A lone phenylalanine, on a helix beside a histidine and a cysteine, is the landmark of this binding site on L-2-amino-thiazoline-4-carboxylic acid hydrolase from Bacillota. The rest of the site is also mostly helical, with a mix of aliphatic, polar and charged side chains.

The target sequence is: MTKINNNPTITNDEKVLAVRGAIEHRATWMSLMIDEAEKAGQDWESMARKAIKRCGCFHGNGISEKLKDKSDIKEFTELFLSDLVKKLFEMDIVELTEDKLAVEFHYCPLVSAWQKQGESDEKMEILCDIAMDGDRGIGESSDHFEFELGKTIAQGNSVCEVFFHKKK

The starting design is a 76-residue minibinder: MTKRQKIRLEIVKDLLREALENNSVIIFWWATDLIDYEAFKDDPEFLDLLRQAVDQAEKFIGADAPLIKGLRRFLN

This is the structural model for those sequences.
Amino acid sequence: MTKINNNPTITNDEKVLAVRGAIEHRATWMSLMIDEAEKAGQDWESMARKAIKRCGCFHGNGISEKLKDKSDIKEFTELFLSDLVKKLFEMDIVELTEDKLAVEFHYCPLVSAWQKQGESDEKMEILCDIAMDGDRGIGESSDHFEFELGKTIAQGNSVCEVFFHKKK
Amino acid sequence: MTKRQKIRLEIVKDLLREALENNSVIIFWWATDLIDYEAFKDDPEFLDLLRQAVDQAEKFIGADAPLIKGLRRFLN
């Protein structure tokens, strides 16, 4: 049985820790709201995915407005993955070409929040995939980029794999 | 204001600047989660940055969003 490993290496940066706290707070509210919706017999997964994707569309539209060239994946990457964002998730950009962005996340504050709540490994995998509807929303808001999810920490892997591809 | 509150204030101001610079609704939301409204209410730079950030975020999330309405009330 594989246990989820999710251990940060940046542990003393006050700004990173504070913002990770905000992310963990939202992840905790997400899981608790989903739990209450499930107990109430609601269509909790569809509701959560719609809400989080809508949030991702707000984010994607903001990036698109700022882009000088709406199809420039390198400029998109600079706006999407600021130095702070990269530290929050301990990201490595493993490929960046004219057509592709590939990112590895080595830590996930959302998974950390769910681990602190005692969520099962099975539930955390579902919650992680739902949270990725934020990135799916970024992709869907764009005429130029498409999001792809690879393997994830919540599945028991060492990293999350996130891709954006330039549409042909 | 305590030392911890002063540190938090500077972090929030930095996040608001980054949200403005990048058109980032996500960084805006993270920043607003960290606001200590009572402690920060008299810092003019914070209020100016927050007003600008609310103006920007409103374009994307809408004037009727509860967060936007709440922040407008605070800024009045």

None of these binders has been made or assayed, so every structure and every effect on binding is a prediction. Each variant is built on the running best and compared with it, beginning with the starting design.

## Variant 1: L34F

L34, on the binder's second helix, rests against target A18, V19 and A22. Bearing the L34F substitution, the binder is predicted to bind the target far less strongly. No reliable bound arrangement emerges, so there are no new contacts to inspect. Such small target side chains probably bring the helices too close together for an aromatic ring. L34 stays.

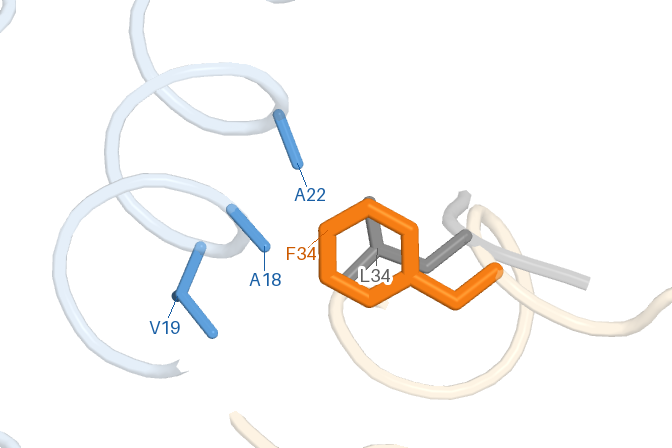
L34F beside target A18, V19 and A22, with the old side chain in gray, the new one in orange and target residues in blue. Only one of the repeated predictions is pictured each time, with dashes for its possible hydrogen bonds; the discussion ignores those that don't recur across predictions.

## Variant 2: E18R

E18, on the binder's first helix, forms a hydrogen bond with target S82. Adding E18R to the binder should make binding much weaker. The variant cannot be placed on the target with confidence. Arginine reverses the charge and cannot accept a hydrogen bond as glutamate does, and either could be responsible. The mutation is dropped.

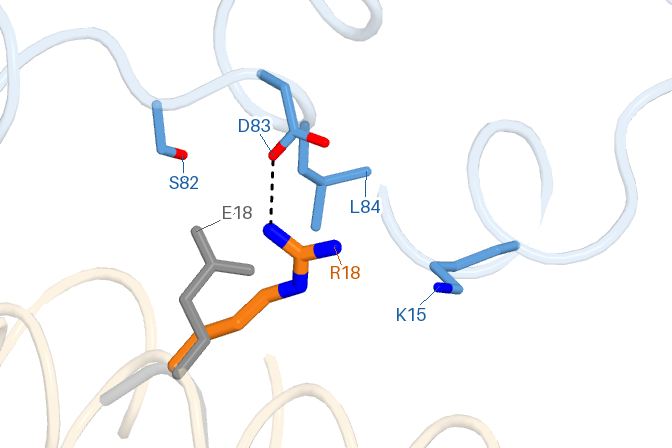
E18R with target K15, S82, D83 and L84.

## Variant 3: L15R

Binder L15, also on the first helix, lies against target K15 and V19. The sequence containing L15R is expected to bind the target far more loosely. Its position on the target becomes uncertain, plausibly because a positive charge now faces a nonpolar valine and an equally positive lysine. The starting design remains the running best.

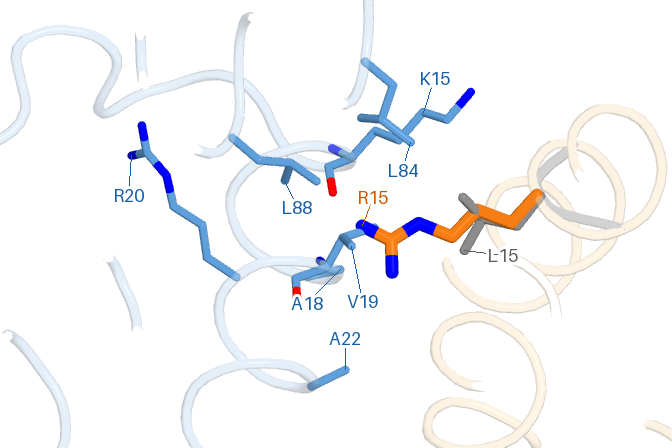
L15R laid onto the earlier design's pose, among target residues including K15, V19, L84 and L88.

## Variant 4: I7T/D55N

Binder I7, on the first helix, only grazes target E14, while binder D55, on the fourth, has no lasting contact with the target. With both substitutions, the binder is predicted to bind more strongly, and this variant becomes the running best.

T7 still just brushes target E14, N55 finds no steady partner, and a backbone hydrogen bond between binder W29 and target R26 disappears. These contacts do not explain the gain, and neither mutation can be credited alone.

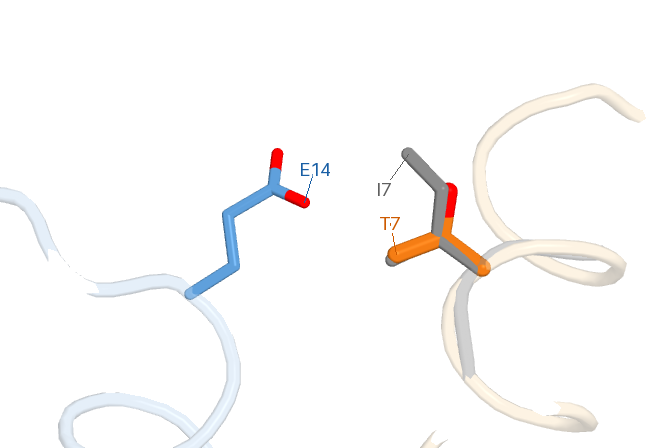
I7T next to target E14.

## Variant 5: E18R

In the new running best, binder E18 hydrogen-bonds to target S82 and also leans on target L84. Adding E18R here should make binding much weaker. R18 keeps the L84 contact but sits close to the like charge of target K15. Binder N22 also loses target L79, binder L34 loses target V19, and the salt bridge from binder K59 to target E65 breaks. Repulsion that unsettles the wider interface would fit both E18R results. E18 is kept.

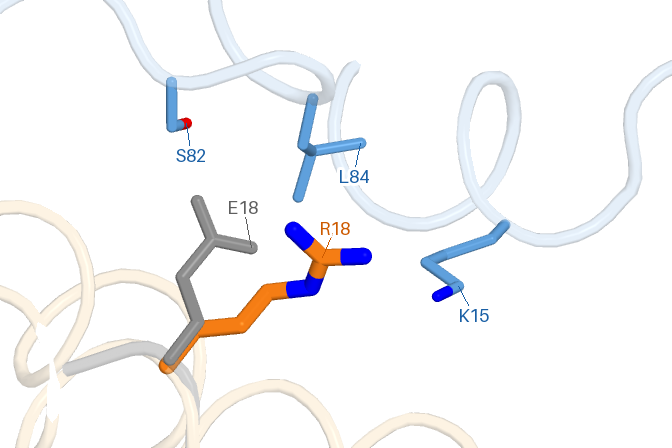
E18R with target K15, S82 and L84.

## Variant 6: N23P

N23 sits in the loop between the binder's first two helices. It touches target G62 and K66, and hydrogen-bonds to target E65 and the backbone of G62. The sequence containing N23P is modelled as binding far more loosely and is set aside.

P23 retains only the K66 contact. Binder V25 gains target H59, but the backbone hydrogen bond between binder E21 and target K66 goes, as does binder K59's salt bridge. Proline cannot donate hydrogen bonds, and its ring probably reshapes the loop too.

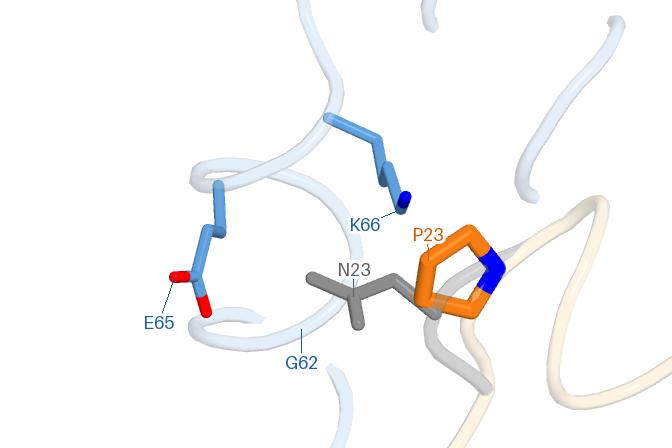
N23P with target G62, E65 and K66.

## Variant 7: I61V

Binder I61, on the fourth helix, makes glancing contact with target F58, the landmark phenylalanine. Bearing I61V, the binder is predicted to bind with about the same strength. V61 settles against F58, while binder N22 loses target L79. The position seems to tolerate a slightly smaller branched side chain, but without a gain the mutation is not carried forward.

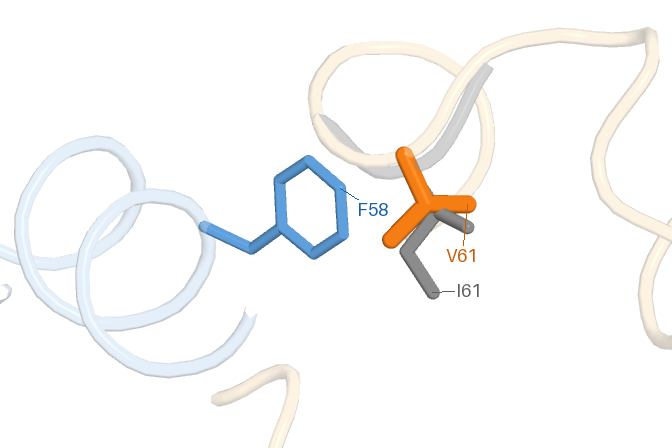
I61V beside target F58.

## Variant 8: W30F

W30, on the binder's second helix, spans target V19, I23, V85 and L88. Adding W30F should weaken binding greatly. F30 no longer reaches V85, binder L34 loses target V19 and A22, and binder N22 loses target L79. Tryptophan's larger ring system likely fills this hydrophobic patch and helps seat its neighbours. W30 stays.

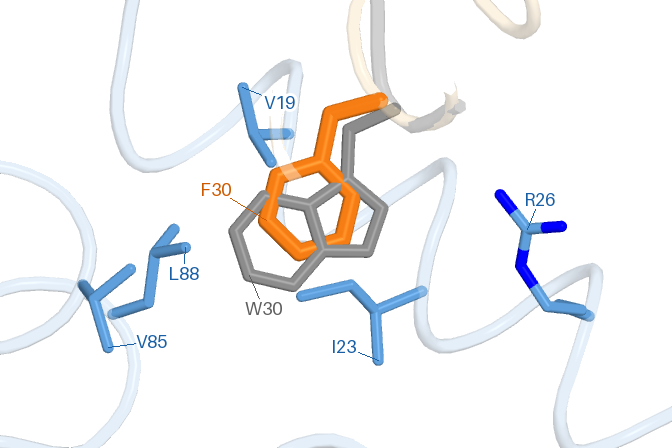
W30F among target V19, I23, R26, V85 and L88.

## Variant 9: L34M/I61W

Binder L34 contacts target A18, V19 and A22, and binder I61 skims target F58. The sequence containing L34M/I61W is expected to bind far more loosely, and neither mutation is kept. No dependable complex is obtained. The longer methionine or the much bulkier tryptophan could crowd the interface, but their effects cannot be separated.

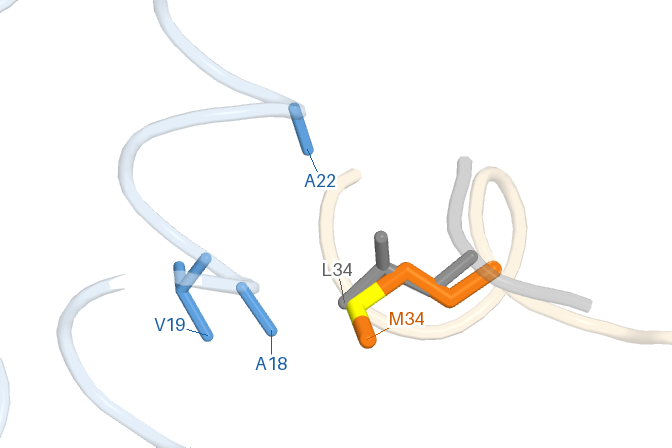
L34M with target A18, V19 and A22.

## Variant 10: F60V

F60, on the binder's fourth helix, lies across target N61, G62 and E65. With F60V, the binder is predicted to bind less strongly, so F60 is retained. V60 touches target F58 and G62 but gives up N61 and E65. Binder V25 gains target H59, and binder K59 loses its salt bridge. A broad ring probably covers the helix surface around the glycine better than a short, branched side chain does.

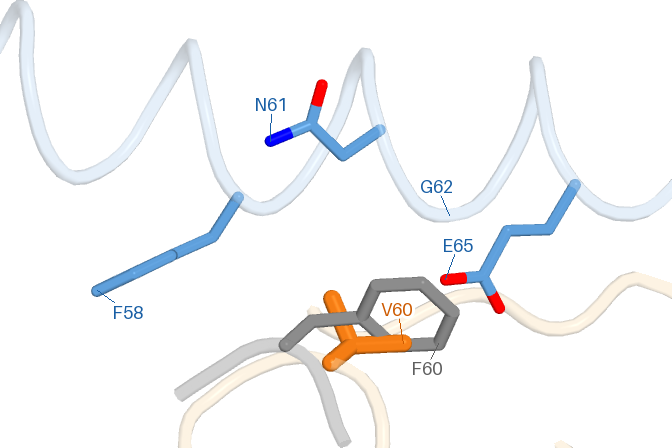
F60V with target F58, N61, G62 and E65.

## Variant 11: I27V

Binder I27, on the second helix, only just reaches target S82 and V85. Adding I27V should make essentially no difference to binding. V27 has no persistent target contact, which suggests that the isoleucine's marginal contacts contribute little. The running best is unchanged.

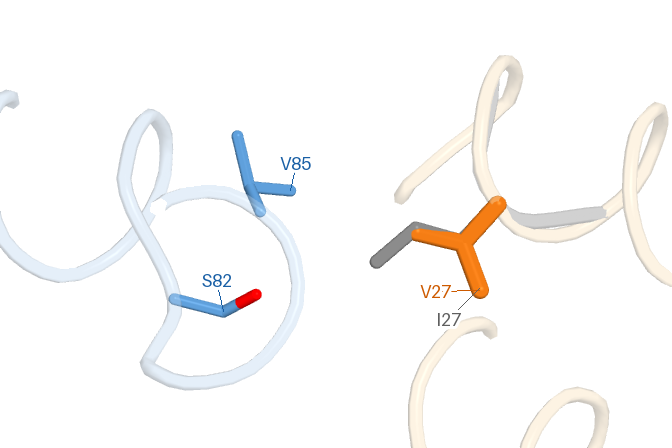
I27V near target S82 and V85.

## Variant 12: I11G/D14L

Both positions on the binder's first helix engage target K15: I11 rests against it, and D14 forms a salt bridge with it. The sequence containing I11G/D14L is predicted to bind much more loosely and is discarded.

Its binding geometry is unresolved. Glycine removes a packing side chain and tends to destabilize helices, while leucine removes the charge that pairs with the lysine. Either or both could account for the loss.

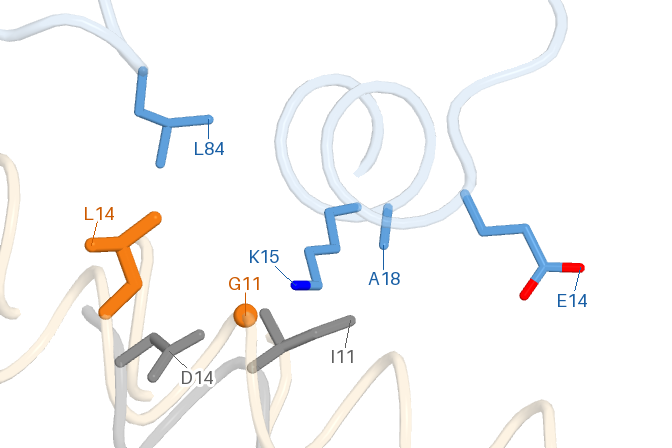
I11G/D14L with target E14, K15, A18 and L84.

## Variant 13: W29F

Binder W29, on the second helix, sits against target R26, C55 and F58. Bearing W29F, the binder is expected to bind more strongly, and the mutation joins I7T/D55N in the running best.

F29 contacts only C55 in this model, so added contact does not explain the gain. The smaller ring may simply fit with less strain. The same substitution is very costly next door at binder position 30, a reminder to judge each aromatic residue by its own surroundings.

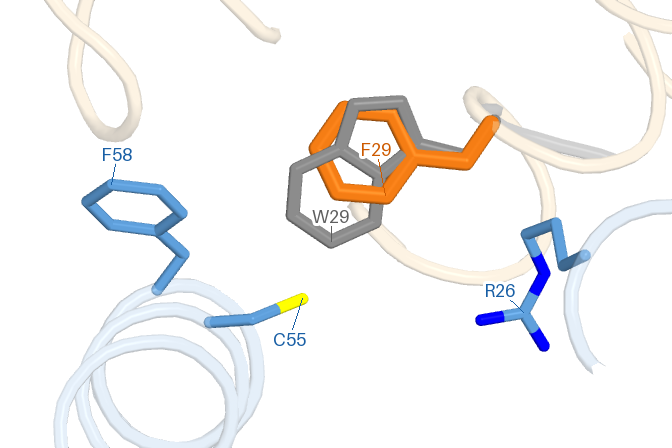
W29F with target R26, C55 and F58.

## Variant 14: F60Y

F60Y adds a hydroxyl to the binder ring that covers target N61, G62 and E65. The mutation should leave binding about the same. Y60 keeps those contacts, adds target F58 and hydrogen-bonds to E65. However, E65 loses its hydrogen bond with binder N23 and its salt bridge with binder K59. The glutamate appears to trade partners for no net benefit, and F60 stays.

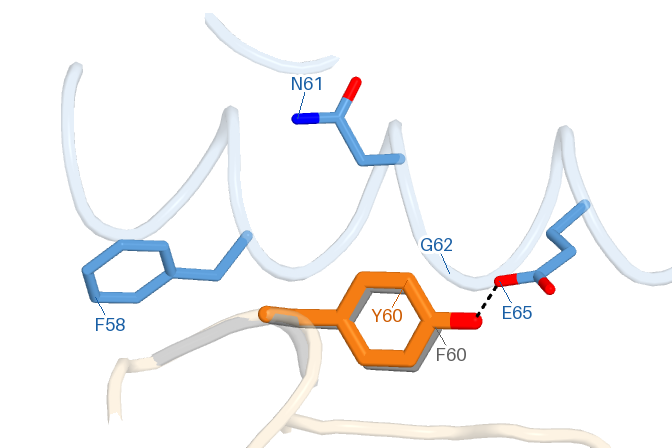
F60Y with target F58, N61, G62 and E65.

## Variant 15: I27M

In the running best, binder I27 has only a faint contact with target S82. The sequence containing I27M is predicted to bind more tightly and becomes the running best. M27 nestles against target L84, and binder V25 gains target H59. Methionine's long, flexible side chain probably reaches nonpolar surface that isoleucine and valine both miss, which would also explain why shortening this residue has little effect.

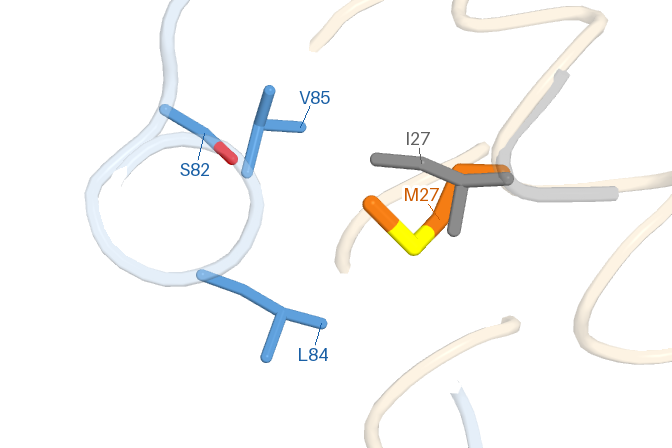
I27M near target S82, L84 and V85.

## Variant 16: I26L/F60Y

Binder I26, on the second helix, touches target H59, while binder F60 covers target N61, G62 and E65. Bearing I26L/F60Y, the binder is computed to bind with roughly unchanged strength, and neither mutation is adopted.

L26 keeps the H59 contact and adds a backbone hydrogen bond to it. Y60 lies on N61 and G62 and hydrogen-bonds to E65, which again loses binder N23 and K59. Gains and losses may cancel, though the effect of I26L alone is unknown.

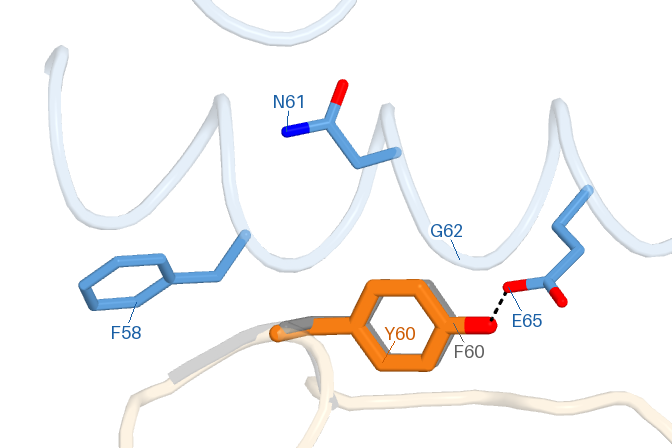
The F60Y mutation of this pair, with target F58, N61, G62 and E65.

## Variant 17: I11Y

Binder I11 rests against target K15, and this time binder D14 is left in place. Adding I11Y should make binding far weaker. The variant has no trustworthy placement on the target, so contacts offer no explanation. Tyrosine may be too bulky for the space beside the lysine. I11 is kept.

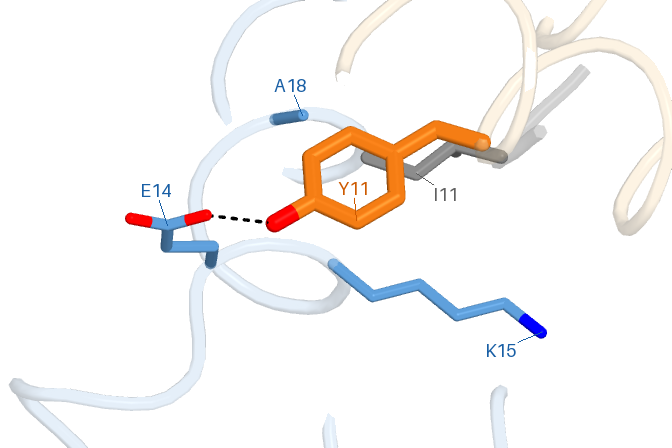
I11Y with target E14, K15 and A18.

## Variant 18: F60Y

Binder F60, still over target N61, G62 and E65, is now mutated alone in the design carrying M27. The sequence containing F60Y is expected to bind about as tightly as the running best. Y60 keeps those contacts and adds target F58 and a hydrogen bond to E65, while binder N23 loses its own bond to E65. Binder K59's salt bridge is not lost this time, yet the exchange still seems to bring no advantage. F60 stays.

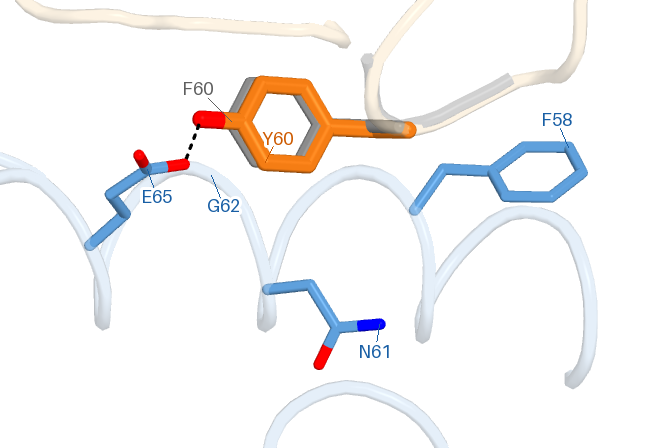
F60Y beside target F58, N61, G62 and E65.

## What the predictions favor

The best design overall carries I7T/I27M/W29F/D55N and is predicted to bind far more strongly than the starting design.

Its sequence is: MTKRQKTRLEIVKDLLREALENNSVIMFFWATDLIDYEAFKDDPEFLDLLRQAVNQAEKFIGADAPLIKGLRRFLN

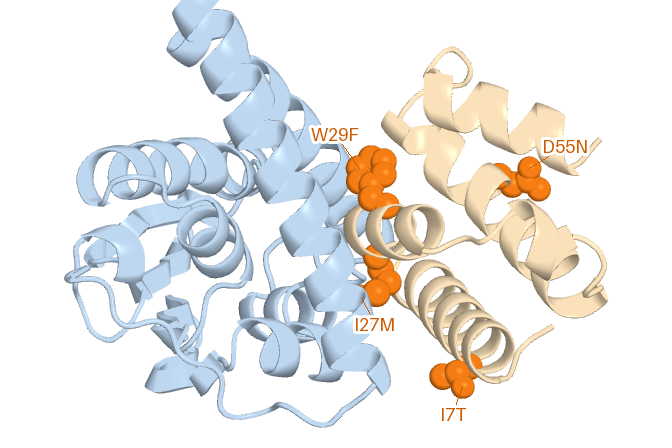
The whole final complex, with the target in pale blue, the binder in pale orange and the side chains that differ from the start as orange spheres.

The predictions favor a closely fitted hydrophobic face on the binder's second helix. Tryptophan at position 30 covers target V19, I23, V85 and L88, and leucine at 34 suits target A18, V19 and A22. Phenylalanine is strongly disfavored at both, yet is preferred to tryptophan at 29, where it meets target C55 and F58 in the final model. At binder position 27, methionine has the reach to engage target L84.

On the first helix, the predictions favor aliphatic residues at 11 and 15, against target K15 and V19, and acidic residues at 14 and 18, paired with target K15 and S82. The evidence for D14 comes only from a double mutation, as does that for the binder's peripheral T7 and N55. Arginine at 15 or 18 and tyrosine at 11 are best avoided.

Around target G62 and E65, the favored arrangement is a hydrogen-bonding asparagine rather than proline at binder position 23, and an aromatic ring rather than valine at 60. Phenylalanine and tyrosine serve about equally there: a new hydrogen bond to target E65 brings no predicted gain when it displaces an existing one.